# Antibody Fv substitutions against a DUF3788 family protein

The target is a DUF3788 family protein from Bacteroidaceae.

Target sequence: MIVLFSVKLILTNKEEYPDDSVLERVLQQSYPMYRQMLQQLQAGGIEVAWNYYNDGKAWLGKLMWKKKNLGWLHVYSGMFRITIYFTEKYKPGVIGLDIPQNIKDGFLQASPSGKLIPLTLPIAQEQDLAVLLCLTEYKKKCR

Starting Fv, with heavy and light chains each numbered sequentially: VH: QVQLQESGPGLVKPSETLSLTCTVSGFSTSFGNWHWVRQAPGKGLEWLGVIPLKVGAKYNTPFTSRLTISVDTSKNQFSLKLSSVTAADTAVYYCARGRILALPHWGQGTLVTVSS VL: EIVLTQSPDFQSVTPKEKVTITCRASQSVLYELHWYQQKPDQSPKLLIKHASTLHSGIPSRFSGSGSGTDFTLTINSLEAEDAATYYCQQSYNLPYTFGQGTKLEIK

Predicted starting complex, target first:
Amino acid sequence: MIVLFSVKLILTNKEEYPDDSVLERVLQQSYPMYRQMLQQLQAGGIEVAWNYYNDGKAWLGKLMWKKKNLGWLHVYSGMFRITIYFTEKYKPGVIGLDIPQNIKDGFLQASPSGKLIPLTLPIAQEQDLAVLLCLTEYKKKCR
Amino acid sequence: QVQLQESGPGLVKPSETLSLTCTVSGFSTSFGNWHWVRQAPGKGLEWLGVIPLKVGAKYNTPFTSRLTISVDTSKNQFSLKLSSVTAADTAVYYCARGRILALPHWGQGTLVTVSS
Amino acid sequence: EIVLTQSPDFQSVTPKEKVTITCRASQSVLYELHWYQQKPDQSPKLLIKHASTLHSGIPSRFSGSGSGTDFTLTINSLEAEDAATYYCQQSYNLPYTFGQGTKLEIK
């Protein structure tokens, strides 16, 4: 019997740094979108820094602008997501952004992690990148 | 149907600024990424730069000090300004829309001649 | 920056023959290599994206292969309308770069 799980983080080998060759293999048809995301983030001065985390036993990417972590990149088989955390102070600002209502609704209903409220954005199409850039530019302005 | 159309002066004097506008129809410049490419007469294609919306442009290395690419979403246009031109900047200039790292949509091109 | 070198620079070809054009990158670009056709006085036209994926509306006689540093564009049965200049382009790193072009003429 094939058990269908929710997506699981795929970059679980601590000895295998997620270089472009590794990411192409695991993202498959989503790899071109990942590459476009990297180039658009780079235009805004944002780079991805990879680290292996022992508590989750996976590599995660950090979206770094200067020394500030704007968000987290999670990689699954054939797909990836960005999570950006905000404190409650910035909720009204996020809701005021020109982004789709379903993204705002998910953020409003999200369970906090301590004082941080996650905004999770699956990246599958070009419009998702426009939403991501809007959010990362706003996050740059948050304390 | 996506259409891109370059416009601007066909003749520019040396040391002046070359200024072109690409008018986009059939798609919104509110998202995606927008490129300029040029081709000197009888020569190959040269990528100049790209502007993804809401962030800054990226330019080919020889042009970083002279080239500005910008977007006006209210007019559905994006633009190129190249300062301090010389005869070496004589070329056909193409605007293009990038999609998933390739360039599937191109304008018809406009010849700009740099001459005294 | 990544240099793309095409071969040959020029080829005179007979209709219905198979034609191959190569593109070599100065470093690996994985599969991020695209092919364009340009006819005289026209803008470039995307043929093949991501090394081997045929762009929508392009005839099936065109195909692409390769990865890493060595790529090939193939026209399996040349037609007269295929006389043009062909360019490869990499998108692995900014700045994007093009090969120098390969001109095909009909004998």

All structures and binding outcomes here come from prediction rather than experiment.

## 1. Heavy G56->D

Heavy G56->D is predicted to make the Fv far less potent at binding than the starting design. The glycine only grazes target A43, and the candidate has no reliable bound model. A charged side chain may fit poorly beside this small nonpolar residue. The starting Fv remains the working design.

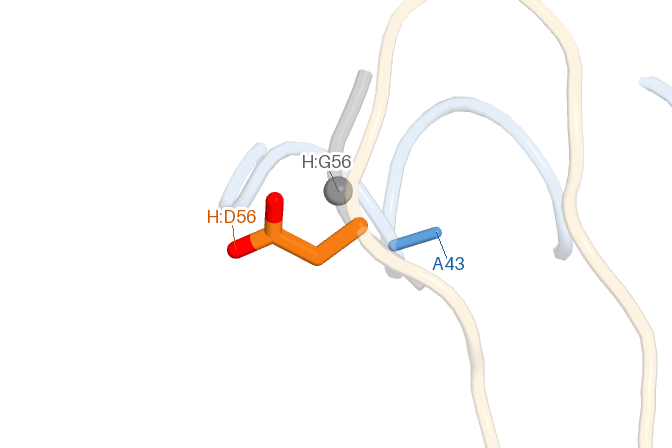
Heavy G56->D near target A43, with the old residue gray, the new one orange and the target blue. In every panel, a dashed line is a polar contact in that particular model; the text counts only contacts that most of the models share.

## 2. Light L30->E

For predicted binding, light L30->E is very harmful. Leucine rests against target D20 and Y31, whereas the glutamate candidate cannot be placed with confidence. Repulsion from target D20 and nearby E24 is a likely cause. Leucine stays.

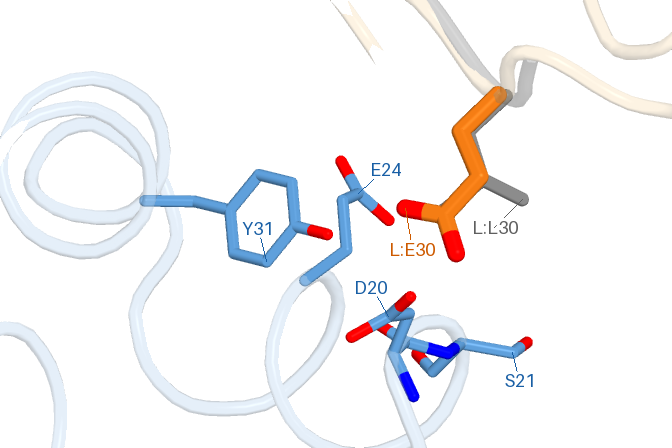
Light L30->E, laid onto the earlier pose, with target D20, S21, E24 and Y31.

## 3. Heavy F31->I and light Y92->N

The computed verdict on heavy F31->I with light Y92->N is strongly destabilizing for binding. Heavy F31 lies against target Q127, while light Y92 contacts and hydrogen-bonds to target D20 and R35. No dependable pose emerges with both rings removed, and either loss could be responsible. Neither substitution is kept.

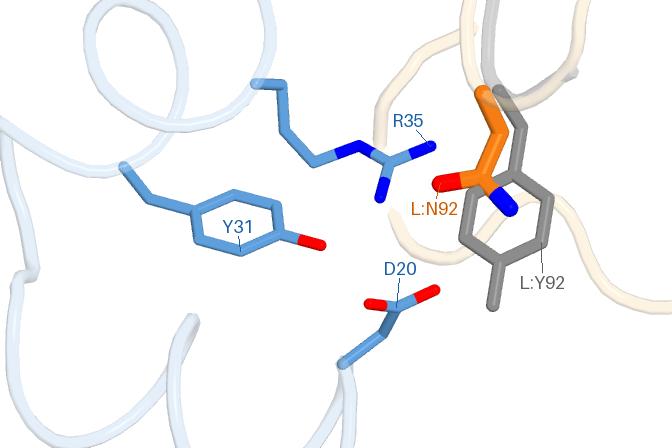
Light Y92->N with target D20, Y31 and R35.

## 4. Heavy K54->W and light S91->Y

With heavy K54->W and light S91->Y, the modelled interaction loses much of its strength. The lysine skims target A130, C134 and E137, and the serine makes a backbone hydrogen bond to target Q39. Either large ring might crowd the interface, but the new pose is too uncertain to tell. Both are dropped.

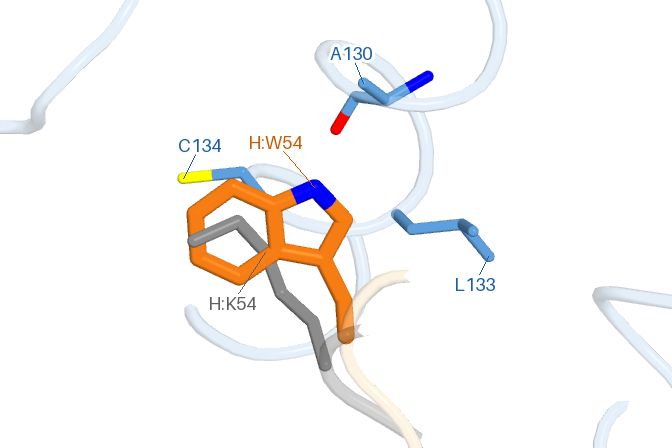
Heavy K54->W with target A130, L133 and C134.

## 5. Heavy G32->R and heavy K54->S

Heavy G32->R with heavy K54->S is expected to make the Fv a less potent binder. The original residues make only glancing contact, glycine with target Q40 and E126, and lysine with target A130, C134 and E137. Without a trustworthy pose, the decline is unexplained. The working design is unchanged.

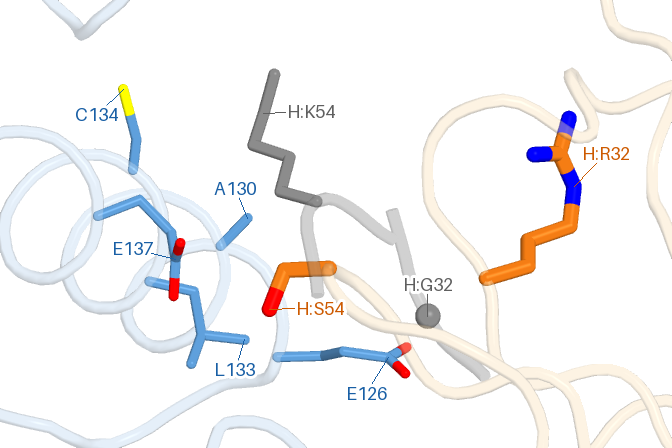
Heavy G32->R and K54->S with target E126, A130, L133, C134 and E137.

## 6. Light Y31->R

For predicted binding, light Y31->R is beneficial. Both side chains lie against target E24, but arginine brings a positive charge that plausibly suits this acidic patch. The gain comes despite lost contacts between heavy P52 and target A43 and between light L94 and target Q39. This candidate becomes the working design.

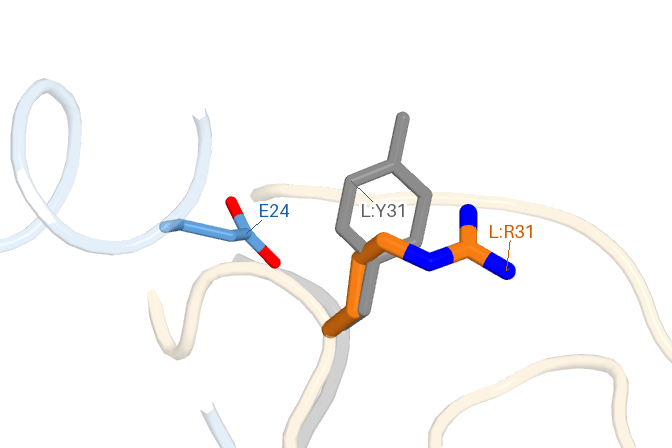
Light Y31->R with target E24.

## 7. Heavy P52->I

Heavy P52->I is computed to be strongly stabilizing for binding. Isoleucine meets target Q40, as proline does, so the differences lie elsewhere. Heavy V55 now settles against target L133, heavy K58 hydrogen-bonds to the backbone of target A43, and light L94 regains target Q39. Meanwhile heavy V55, light L30 and light Y92 lose packing against target G44, Y31 and D20, respectively. Replacing the rigid proline may let the loop seat better. The substitution is carried forward.

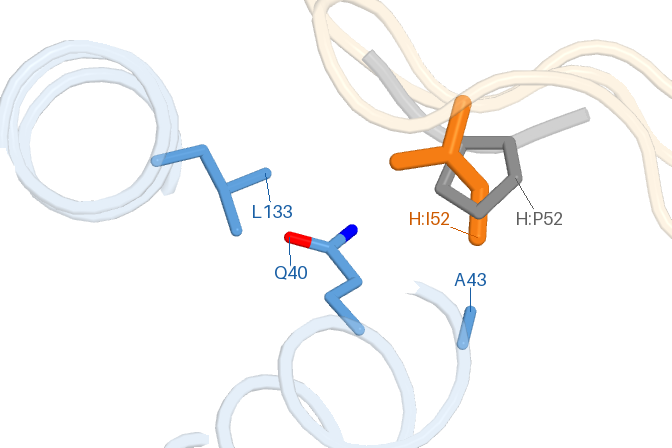
Heavy P52->I with target Q40, A43 and L133.

## 8. Light L30->R and light L94->N

With light L30->R and light L94->N, the predicted interaction keeps about the strength of the working design. Arginine retains the contact with target D20, reaches target S21 and forms a salt bridge with target E24. Asparagine gives up leucine's contact with target Q39, light Y96 stops packing there too, and heavy K58 loses its hydrogen bond. Gains and losses may cancel, and the pair is not adopted.

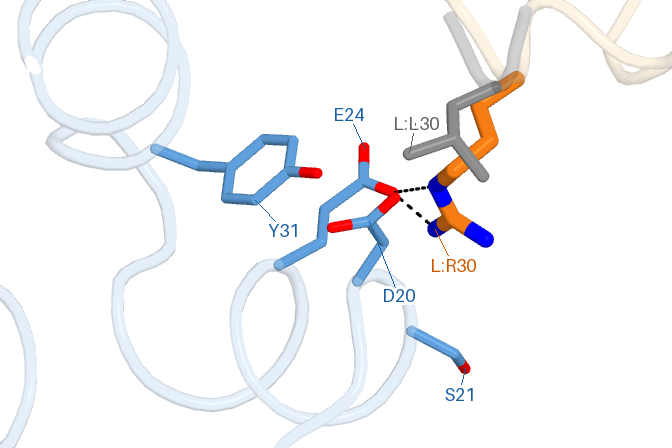
Light L30->R with target D20, S21, E24 and Y31.

## 9. Heavy L101->N

Heavy L101->N is predicted to lower binding potency. In CDR-H3, leucine lies across target R35 and Q36 and makes a backbone hydrogen bond to the latter. Asparagine keeps only the packing against target Q36. A nonpolar side chain probably covers the aliphatic stems of these polar residues better, and leucine is retained.

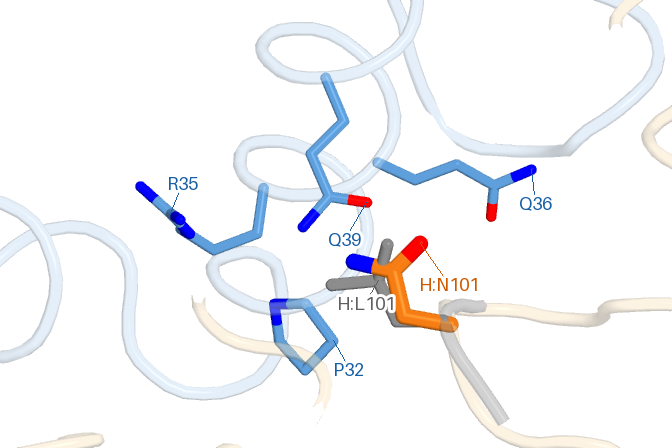
Heavy L101->N with target P32, R35, Q36 and Q39.

## 10. Heavy V55->Y and light L30->K

For modelled binding, heavy V55->Y with light L30->K is very harmful. Valine contacts target A43 and L133. Tyrosine adds target Q40, G44 and E137, plus a hydrogen bond to target T136. Lysine only brushes target D20, where leucine sits snugly. The tyrosine's wider footprint does not explain the result, and the two effects cannot be separated. Both are discarded.

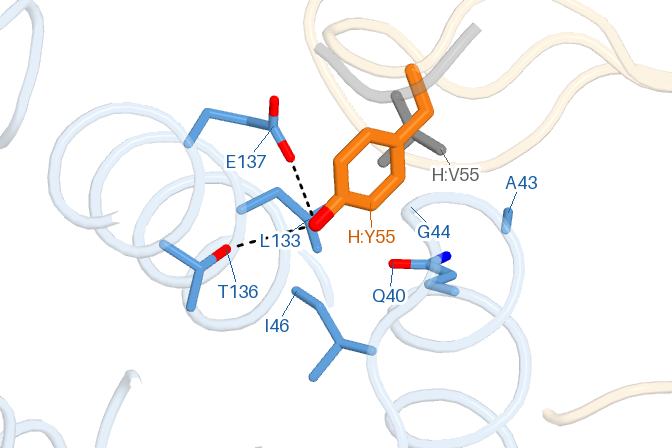
Heavy V55->Y with target Q40, A43, G44, L133, T136 and E137.

## 11. Light Y92->D

The computed verdict on light Y92->D is destabilizing for binding. Aspartate keeps the backbone hydrogen bond to target R35 and adds a salt bridge, but forfeits tyrosine's packing there and its hydrogen bond to target D20. Light E32 also loses its packing against target R35. The new charge pair apparently cannot replace the ring and its hydroxyl, and tyrosine stays.

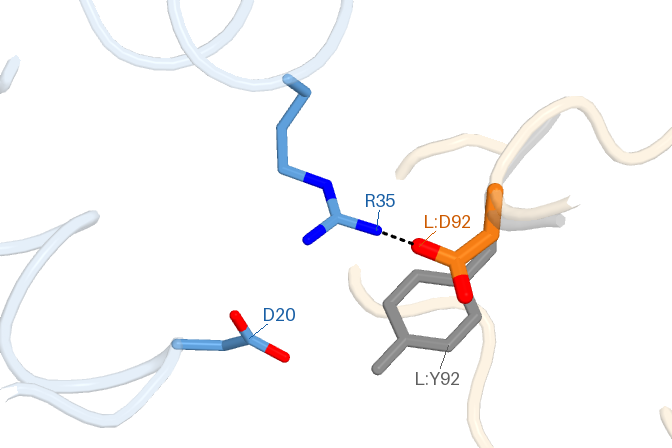
Light Y92->D with target D20 and R35.

## 12. Heavy G98->S

The heavy G98->S candidate roughly keeps the predicted strength of the working design. Glycine and serine alike scarcely reach target E126. New contacts elsewhere, a hydrogen bond from heavy N33 to target Q40 and heavy V55 against target G44, bring no clear benefit. Glycine is retained.

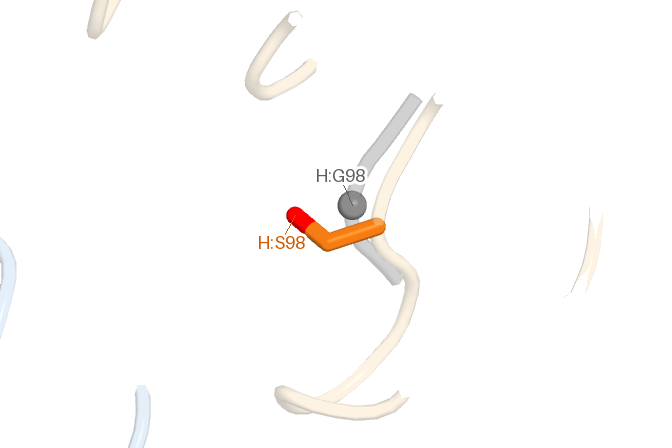
Heavy G98->S, with no target residue near enough to be drawn.

## 13. Light R31->H

Light R31->H is expected to leave the Fv about equally potent at binding. Both residues lie against target E24, and histidine exchanges arginine's salt bridge for a hydrogen bond. Either polar partner seems to satisfy this carboxylate. The working design keeps arginine.

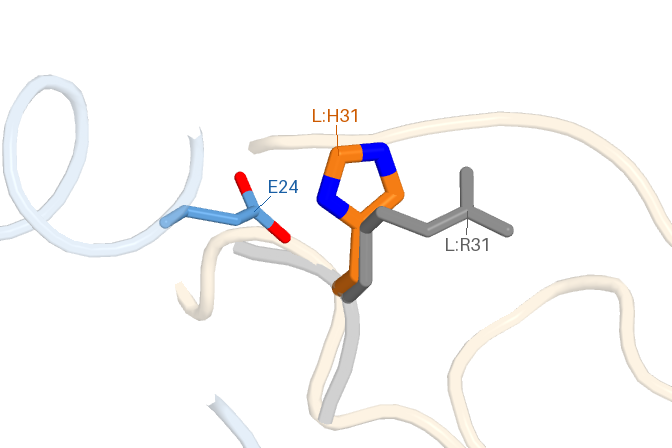
Light R31->H with target E24.

## 14. Light Y92->V and light Y96->F

For predicted binding, light Y92->V with light Y96->F is severely harmful. The pair removes the hydroxyls of tyrosines that hydrogen-bond to target D20 and Q39, respectively. The modelled Fv shifts: valine meets target Q101 and L108, phenylalanine finds no lasting partner, and light H50 leaves target P32. The tyrosines may help fix the orientation, though their separate shares are unresolved. Both are preserved.

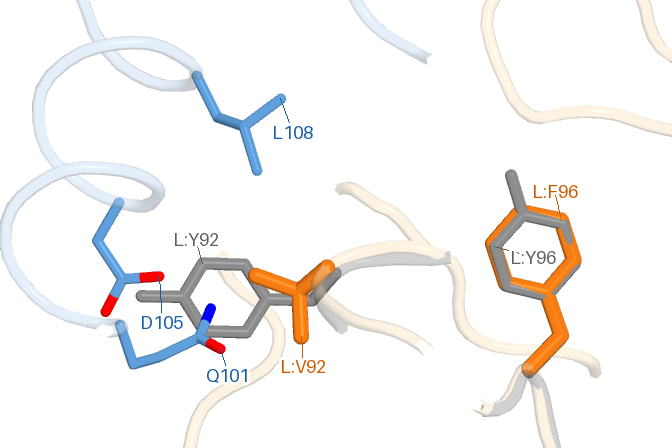
Light Y92->V and Y96->F, with the earlier binder laid onto the new pose, near target Q101, D105 and L108.

## 15. Heavy N33->T and heavy R99->S

Heavy N33->T with heavy R99->S is computed to be stabilizing for binding. Both original residues only graze target Q36 and E126, and the asparagine also skims target Q40. Threonine now sits against target Q40, and serine hydrogen-bonds to target E126. Compact side chains may fit better here, although neither substitution is tested alone. Both enter the working design.

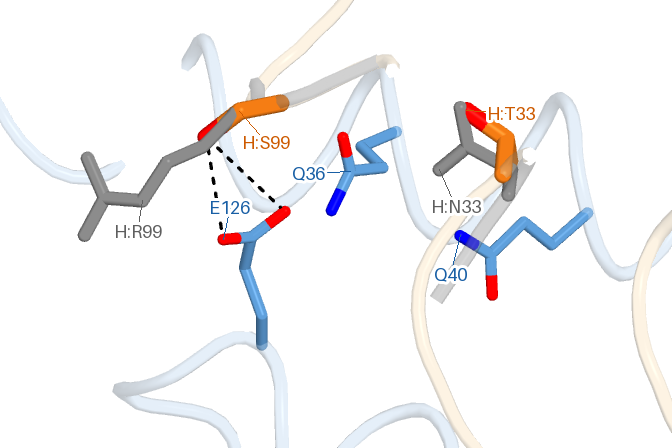
Heavy N33->T and R99->S with target Q36, Q40 and E126.

## 16. Heavy G32->K and heavy I52->F

With heavy G32->K and heavy I52->F, the modelled interaction gains strength over the working design. Where glycine hardly meets target Q40, lysine lies along target E126 and forms a salt bridge with it. Phenylalanine extends isoleucine's contact with target Q40 to Q39 and A43.

Heavy I100 gains a backbone hydrogen bond to target E126, heavy L101 reaches target P32, and light L30 reaches target E24. In exchange, heavy T33 leaves target Q40 and heavy R97 loses its salt bridge to target E126. Charge pairing, broader packing or both could account for the gain. The pair is adopted.

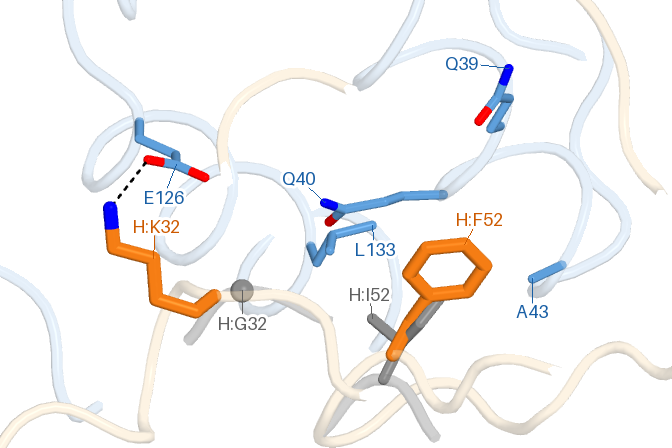
Heavy G32->K and I52->F with target Q39, Q40, A43, E126 and L133.

## Final design and target preferences

Candidate 16 is the best overall, with a confidently modelled interface and far better predicted binding than the start. It carries light Y31->R and heavy G32->K, N33->T, P52->F (by way of isoleucine) and R99->S.

Final sequence: VH: QVQLQESGPGLVKPSETLSLTCTVSGFSTSFKTWHWVRQAPGKGLEWLGVIFLKVGAKYNTPFTSRLTISVDTSKNQFSLKLSSVTAADTAVYYCARGSILALPHWGQGTLVTVSS VL: EIVLTQSPDFQSVTPKEKVTITCRASQSVLRELHWYQQKPDQSPKLLIKHASTLHSGIPSRFSGSGSGTDFTLTINSLEAEDAATYYCQQSYNLPYTFGQGTKLEIK

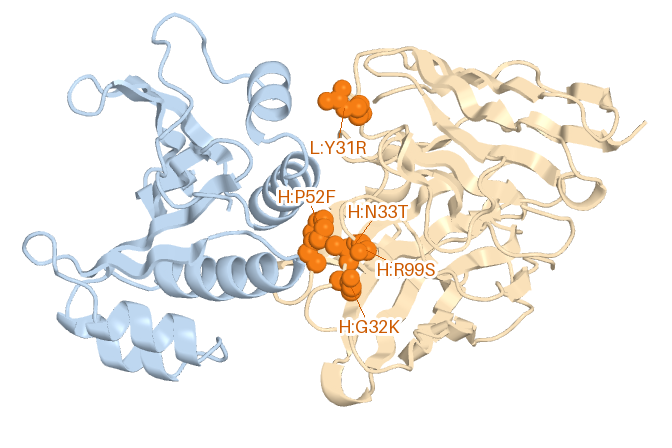
The final complex, with the target pale blue, the binder pale orange and side chains that differ from the start as orange spheres.

The predictions favor nonpolar side chains along the target's helical surface from P32 to A43. Heavy I100, L101, F52 and V55 cover this stretch. At heavy 52, isoleucine gives the largest single gain, and phenylalanine does well alongside heavy K32.

At the target's acidic sites, they favor positive or hydrogen-bonding partners: arginine or histidine at light 31 for target E24, and heavy K32 and S99 for target E126, the last two supported only by paired substitutions. They also favor keeping tyrosine at light 92, between target D20 and R35, and less certainly at light 96, against target Q39.

The predictions argue against aspartate at heavy 56 or light 92, glutamate at light 30 and asparagine at heavy 101. Large aromatics at heavy 54, heavy 55 and light 91 are also suspect, though each is tested only in a pair. An added salt bridge or a wider footprint does not by itself ensure better predicted binding.